Researcher: The target is the acyl-coenzyme A thioesterase THEM4 from Penicillium, possibly just one domain of it: MRSLFEGYRPTFKPHSLGYEAESLLLLTPSQQMCYYDGKLFGGYIALLMDRILADCCKHKDKPAFTAYLNTSFNHSVPPSGPMLLRAWPEKVEGRKVFLKGSVRIPGKEAHDWVDAVRTDALFIRPKP

The starting design is an 89-residue minibinder: SEEEKEKKKERKRLIEEKFDIIEKLLKDMIEEKKERYEEFKSYPDDDDDNKEIFHRMKENLEMFKEFYKEFLKIRKKAEKELEEELEEQ

How does it sit?

Modeller: Every structure and effect on binding here is a computed estimate, presumably reasonable but not measured. The binder lays two helices against the target. On the first, I15, I22, L26 and M29 meet target M33, C34, L47 and D50, respectively. On the second, I53 to N60 run past target K96, A67 and Y68, while F67, E70, F71 and I74 gather around target F41.

Researcher: Taking that as the baseline, what do I22S and M29I do together?

Modeller: They give a predicted loss. In the baseline, I22 touches target L4 and C34, and M29 lies against target D50. The mutant cannot be placed reliably. Serine may give up a useful nonpolar contact, but either substitution could be responsible.

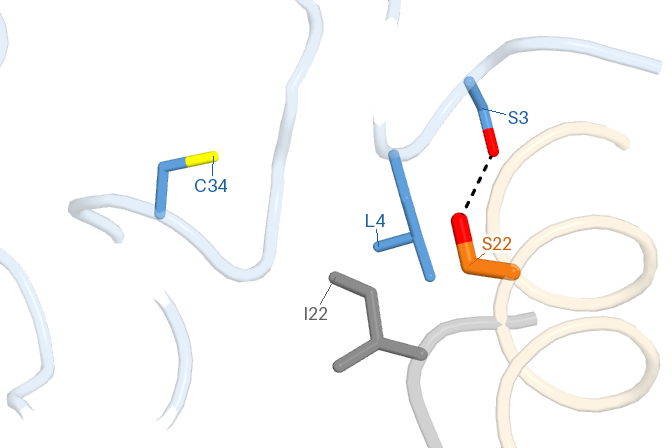
Binder I22S, with the old side chain gray, the new one orange, and target S3, L4 and C34 blue. These views use one predicted model apiece and draw its polar contacts as dashes; only those that persist from model to model count as bonds in the text.

Researcher: What about F67V, on the second helix?

Modeller: Computed binding goes down. The F67 ring covers target F41, G42, G43 and A46, where the glycines leave backbone accessible to a flat side chain. Valine is probably too short to cover it, though its placement is uncertain.

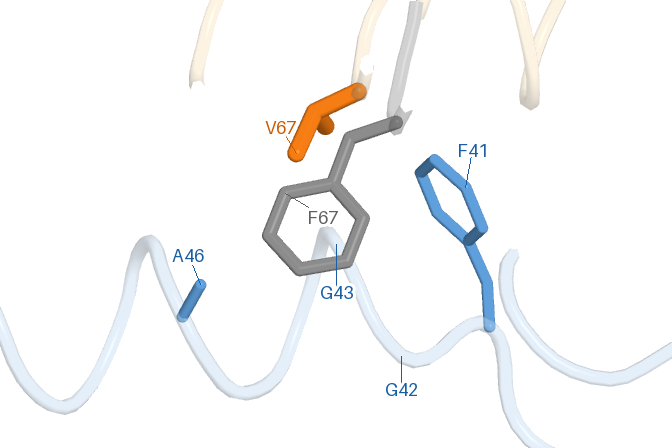
Binder F67V beside target F41, G42, G43 and A46.

Researcher: And M57L, earlier in that helix?

Modeller: It comes out behind in the prediction. M57 rests on target A67, and with leucine no dependable arrangement emerges. Both are nonpolar, so shape may matter, but the contacts don't settle it.

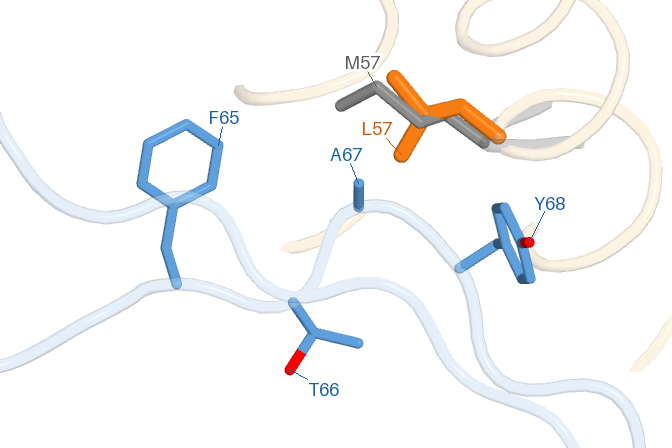
Binder M57L near target F65, T66, A67 and Y68.

Researcher: How does E70F fare?

Modeller: It is predicted to destabilize the complex. E70 lies against target F41, where another aromatic ring might seem a natural partner. Yet the mutant has no convincing bound position, and the cause is unclear.

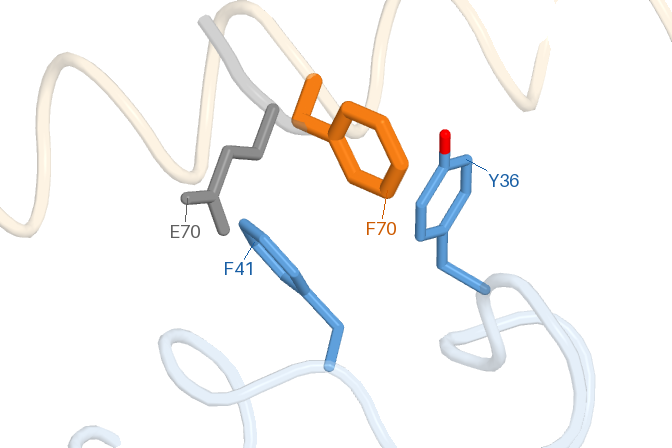
Binder E70F with target Y36 and F41.

Researcher: What if D47S, in the connecting loop, is paired with M57V?

Modeller: Computed binding is about level, so the baseline stays. Valine keeps the contact with target A67. The salt bridge from D47 to target K96 goes, as does I53's contact with that lysine, but binder D49 also stops crowding the like-charged target E93. These effects may cancel.

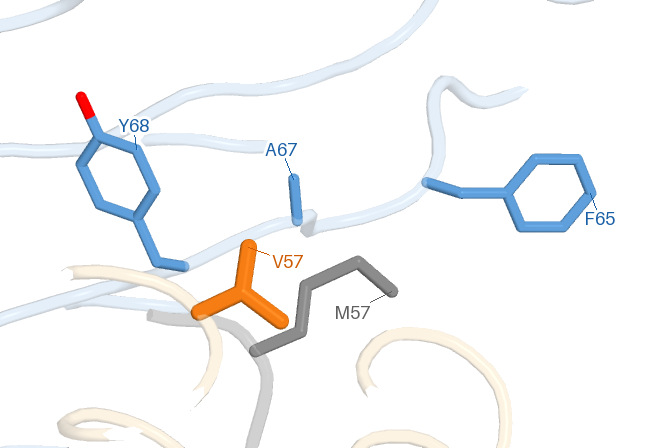
Binder M57V near target F65, A67 and Y68.

Researcher: What does F67T do?

Modeller: It brings a predicted loss, with no trustworthy placement. Threonine is roughly valine's size but polar. Since both fall behind, the likely cost is removing the ring from the patch around target G42 and G43.

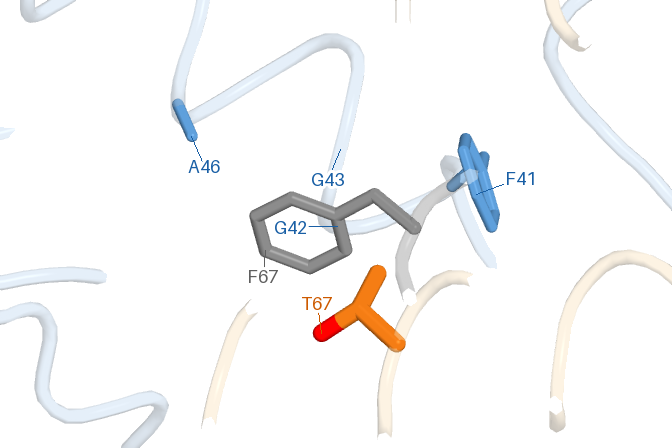
Binder F67T beside target F41, G42, G43 and A46.

Researcher: And F40E on the first helix, with R56N on the second?

Modeller: The pair gives a predicted gain and becomes the baseline. Position 40 trades nonpolar contact with target I124 for a salt bridge to target R95. N56 keeps target Y68 and adds A67. Elsewhere, binder K33 and D49 pair with target D50 and K96, and binder Y43 reaches target K127, though some packing is lost. Better charge matching is plausible, but neither substitution can take the credit alone.

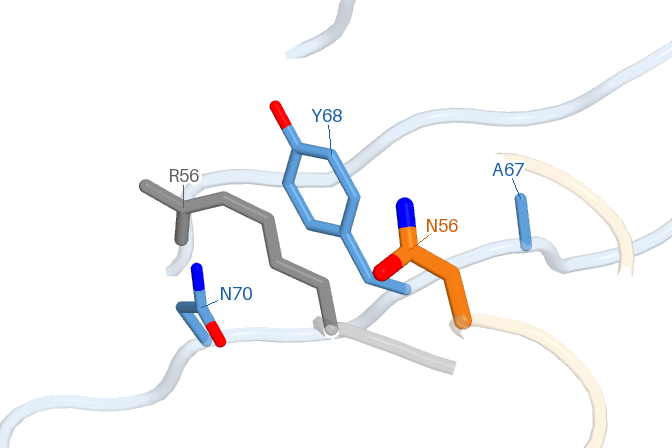
Binder R56N with target A67, Y68 and N70.

Researcher: What happens with F67Y?

Modeller: Computed binding goes up sharply, and the substitution is kept. In the baseline, F67 now touches only target G43 and A46. Tyrosine covers F41 and G42 as well, and binder A78 meets target Q32. The ring seems to sit better, although no hydrogen bond from the new hydroxyl appears to explain so large a gain.

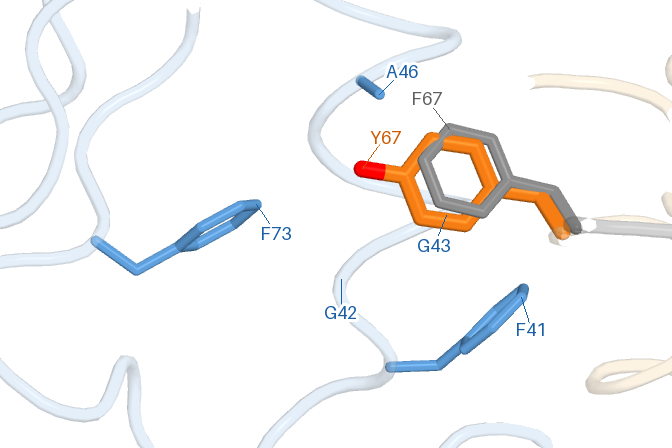
Binder F67Y among target F41, G42, G43, A46 and F73.

Researcher: How about E40S with D47P?

Modeller: That is a large predicted loss, leaving the binder's position uncertain. Serine cannot reproduce E40's salt bridge to target R95. D47 has no stable partner in this baseline, but proline could distort the loop, so both may contribute.

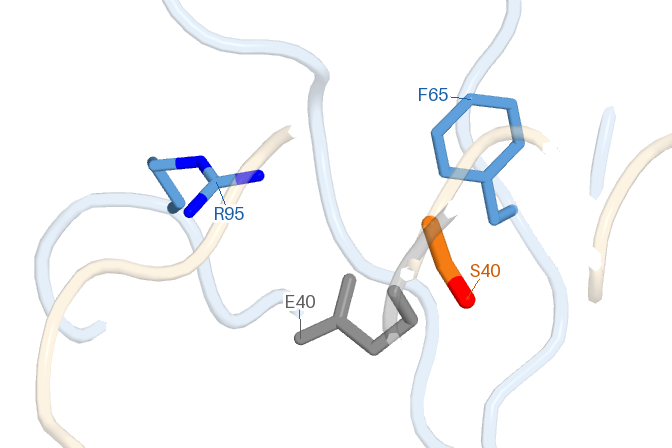
Binder E40S near target F65 and R95.

Researcher: And reversing a charge on the first helix, with K18E?

Modeller: The mutant comes out behind in the prediction. Glutamate still touches target M33 and adds S30, but lysine's salt bridge to target E6 is gone. That loss may outweigh the new contacts, which include a hydrogen bond from binder K77 to target Y36.

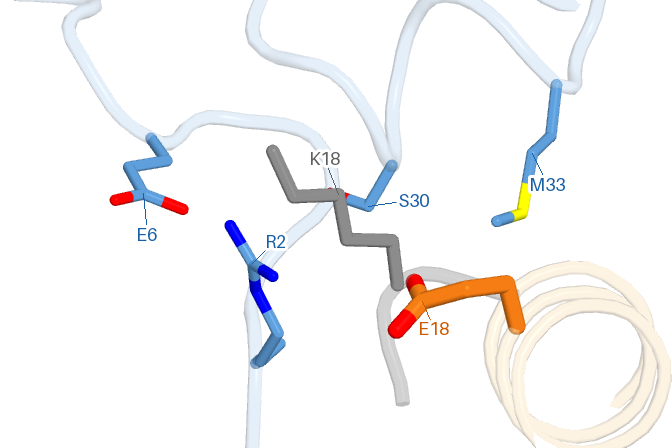
Binder K18E with target R2, E6, S30 and M33.

Researcher: What do Y43W in the loop and F71M on the second helix do?

Modeller: Together they are predicted to destabilize the complex. Y43 lies against target R95 and K127 and hydrogen bonds to the K127 backbone. Tryptophan keeps only the packing against K127, while M71 still touches target F41. The lost hydrogen bond is a suspect, but the substitutions aren't separated.

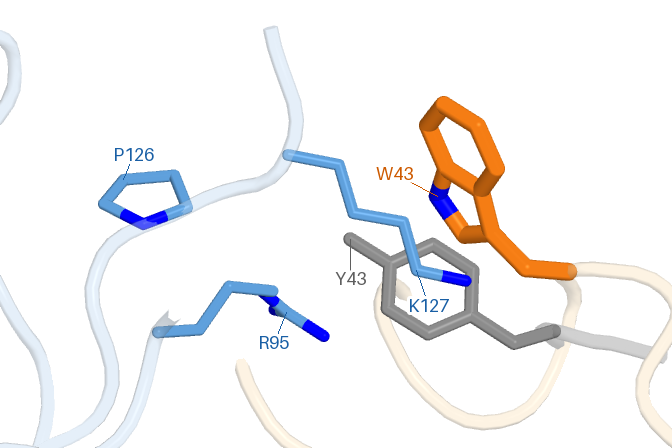
Binder Y43W beside target R95, P126 and K127.

Researcher: What about E40D?

Modeller: Computed binding drops steeply, and no reliable bound arrangement remains. Aspartate keeps the charge but is one carbon shorter, which suggests that the salt bridge to target R95 needs glutamate's reach.

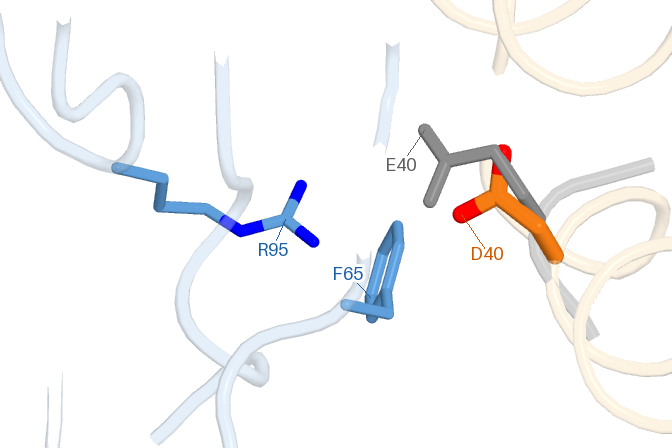
Binder E40D near target F65 and R95.

Researcher: And Y43V?

Modeller: It falls far behind in the prediction. Valine only grazes target K127, losing both the backbone hydrogen bond and the contact with target R95. Tyrosine's length and hydroxyl probably both help the loop reach this site.

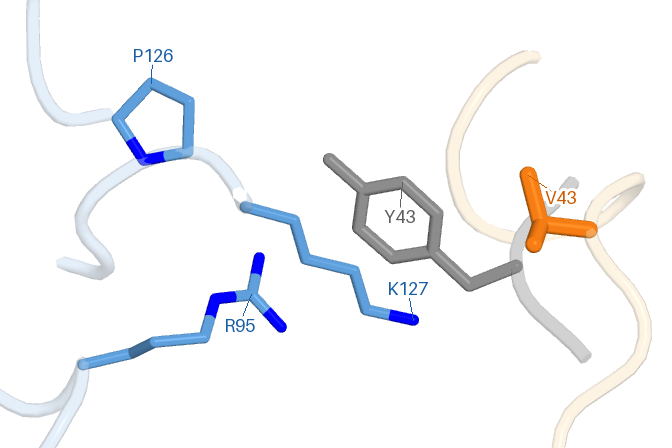
Binder Y43V beside target R95, P126 and K127.

Researcher: How does I74R, on the second helix, turn out?

Modeller: It is predicted to destabilize the complex strongly. I74 nestles against target Y36 and F41, whereas arginine keeps only Y36. The distant hydrogen bond from binder Y43 disappears too. A compact nonpolar side chain presumably suits these rings better than a long charged one.

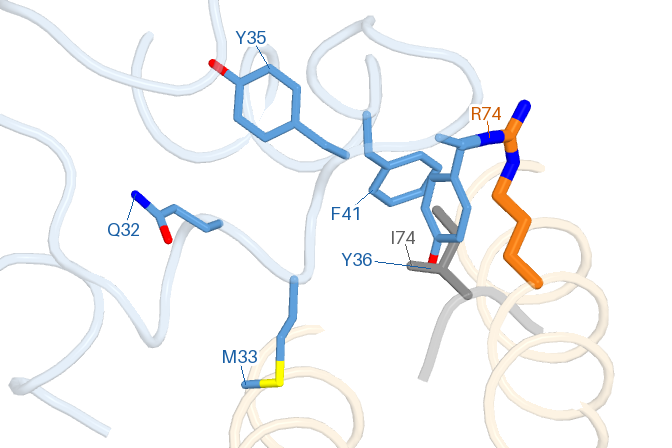
Binder I74R with target Q32, M33, Y35, Y36 and F41.

Researcher: What about L26F, on the first helix?

Modeller: It comes out ahead in the prediction and joins the baseline. Phenylalanine retains leucine's contact with target L47 and extends to Y44, so the larger ring probably fills available nonpolar space. Binder N50 also gains a hydrogen bond to target K127, while binder L25 loses touch with target F5.

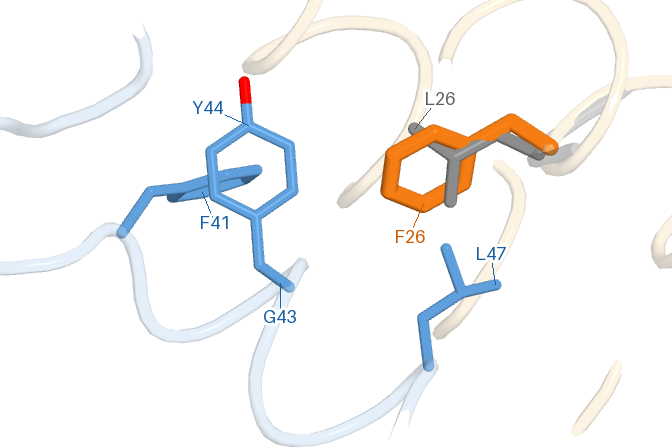
Binder L26F among target F41, G43, Y44 and L47.

Researcher: And next door, L25Q?

Modeller: Predicted binding is essentially unchanged, so leucine stays. Glutamine replaces packing against target L4 with a hydrogen bond to its backbone, and touches target F5. It looks like an even trade.

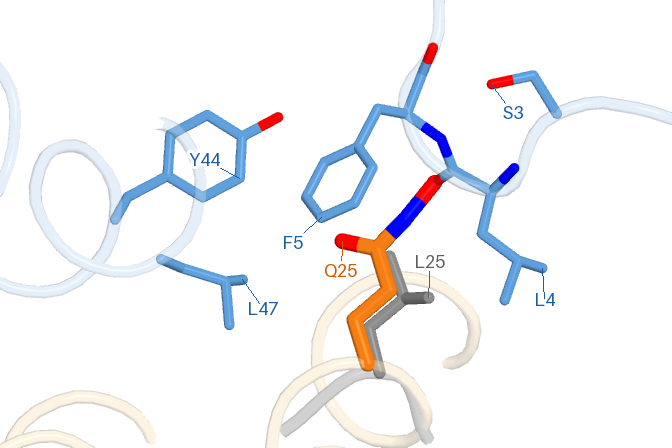
Binder L25Q near target S3, L4, F5, Y44 and L47.

Researcher: What does I53A do, early in the second helix?

Modeller: Computed binding goes down. I53 spans target K96 and I124, but alanine reaches only I124, and binder Y67 loses target F41. Isoleucine's bulk is probably needed to meet the lysine's hydrocarbon stem.

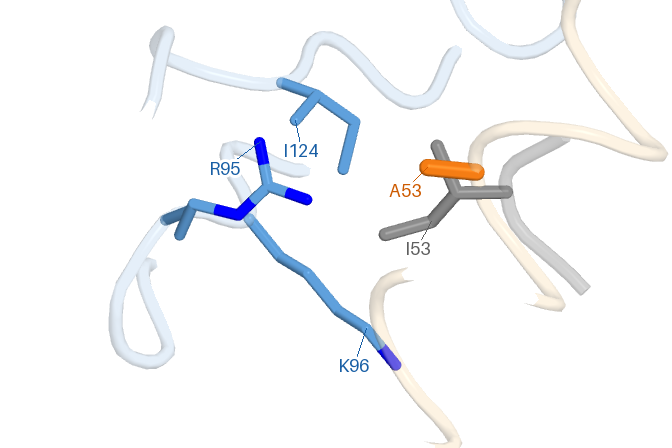
Binder I53A with target R95, K96 and I124.

Researcher: And N56K?

Modeller: The prediction is about even, and N56 is retained. Lysine keeps target Y68 but gives up A67, suggesting that this contact matters little at position 56.

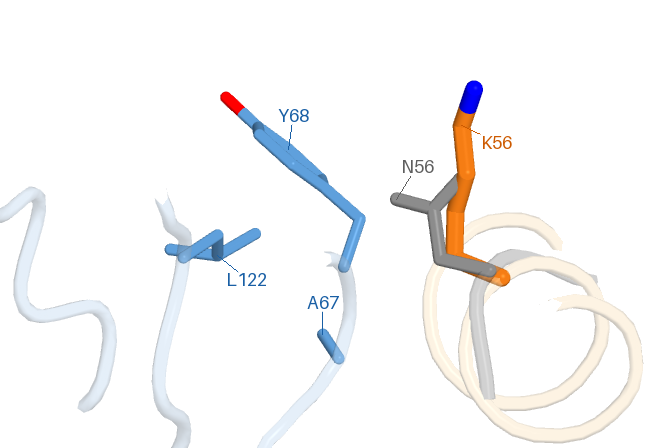
Binder N56K near target A67, Y68 and L122.

Researcher: Which design is best overall?

Modeller: The one carrying L26F, F40E, R56N and F67Y. It comes out far ahead of the start in the prediction, with a confidently modelled interface: SEEEKEKKKERKRLIEEKFDIIEKLFKDMIEEKKERYEEEKSYPDDDDDNKEIFHNMKENLEMFKEYYKEFLKIRKKAEKELEEELEEQ

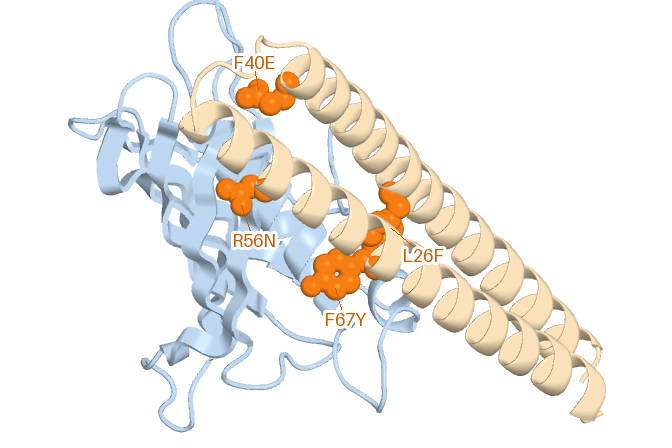
The whole final complex, with the target pale blue, the binder pale orange, and side chains that differ from the start as orange spheres.

Researcher: So what does this target want from a binder?

Modeller: The predictions favor aromatic rings at binder 67 and 26: tyrosine over target F41, G43 and A46, and phenylalanine against target Y44 and L47. They also favor isoleucine's nonpolar bulk at 74, beside target F41, and at 53, against target K96 and I124. Around these, they favor polar groups with the charge and reach to meet their partners: K18 for target E6, E40 for target R95, and Y43 for the backbone of target K127.

Binder 25 tolerates glutamine and 56 tolerates lysine. At 57, methionine is preferred to leucine, though valine is tolerated alongside D47S. The predictions argue against small side chains at 43, 53 or 67, a shorter acid at 40, a reversed charge at 18, phenylalanine at 70 and arginine at 74.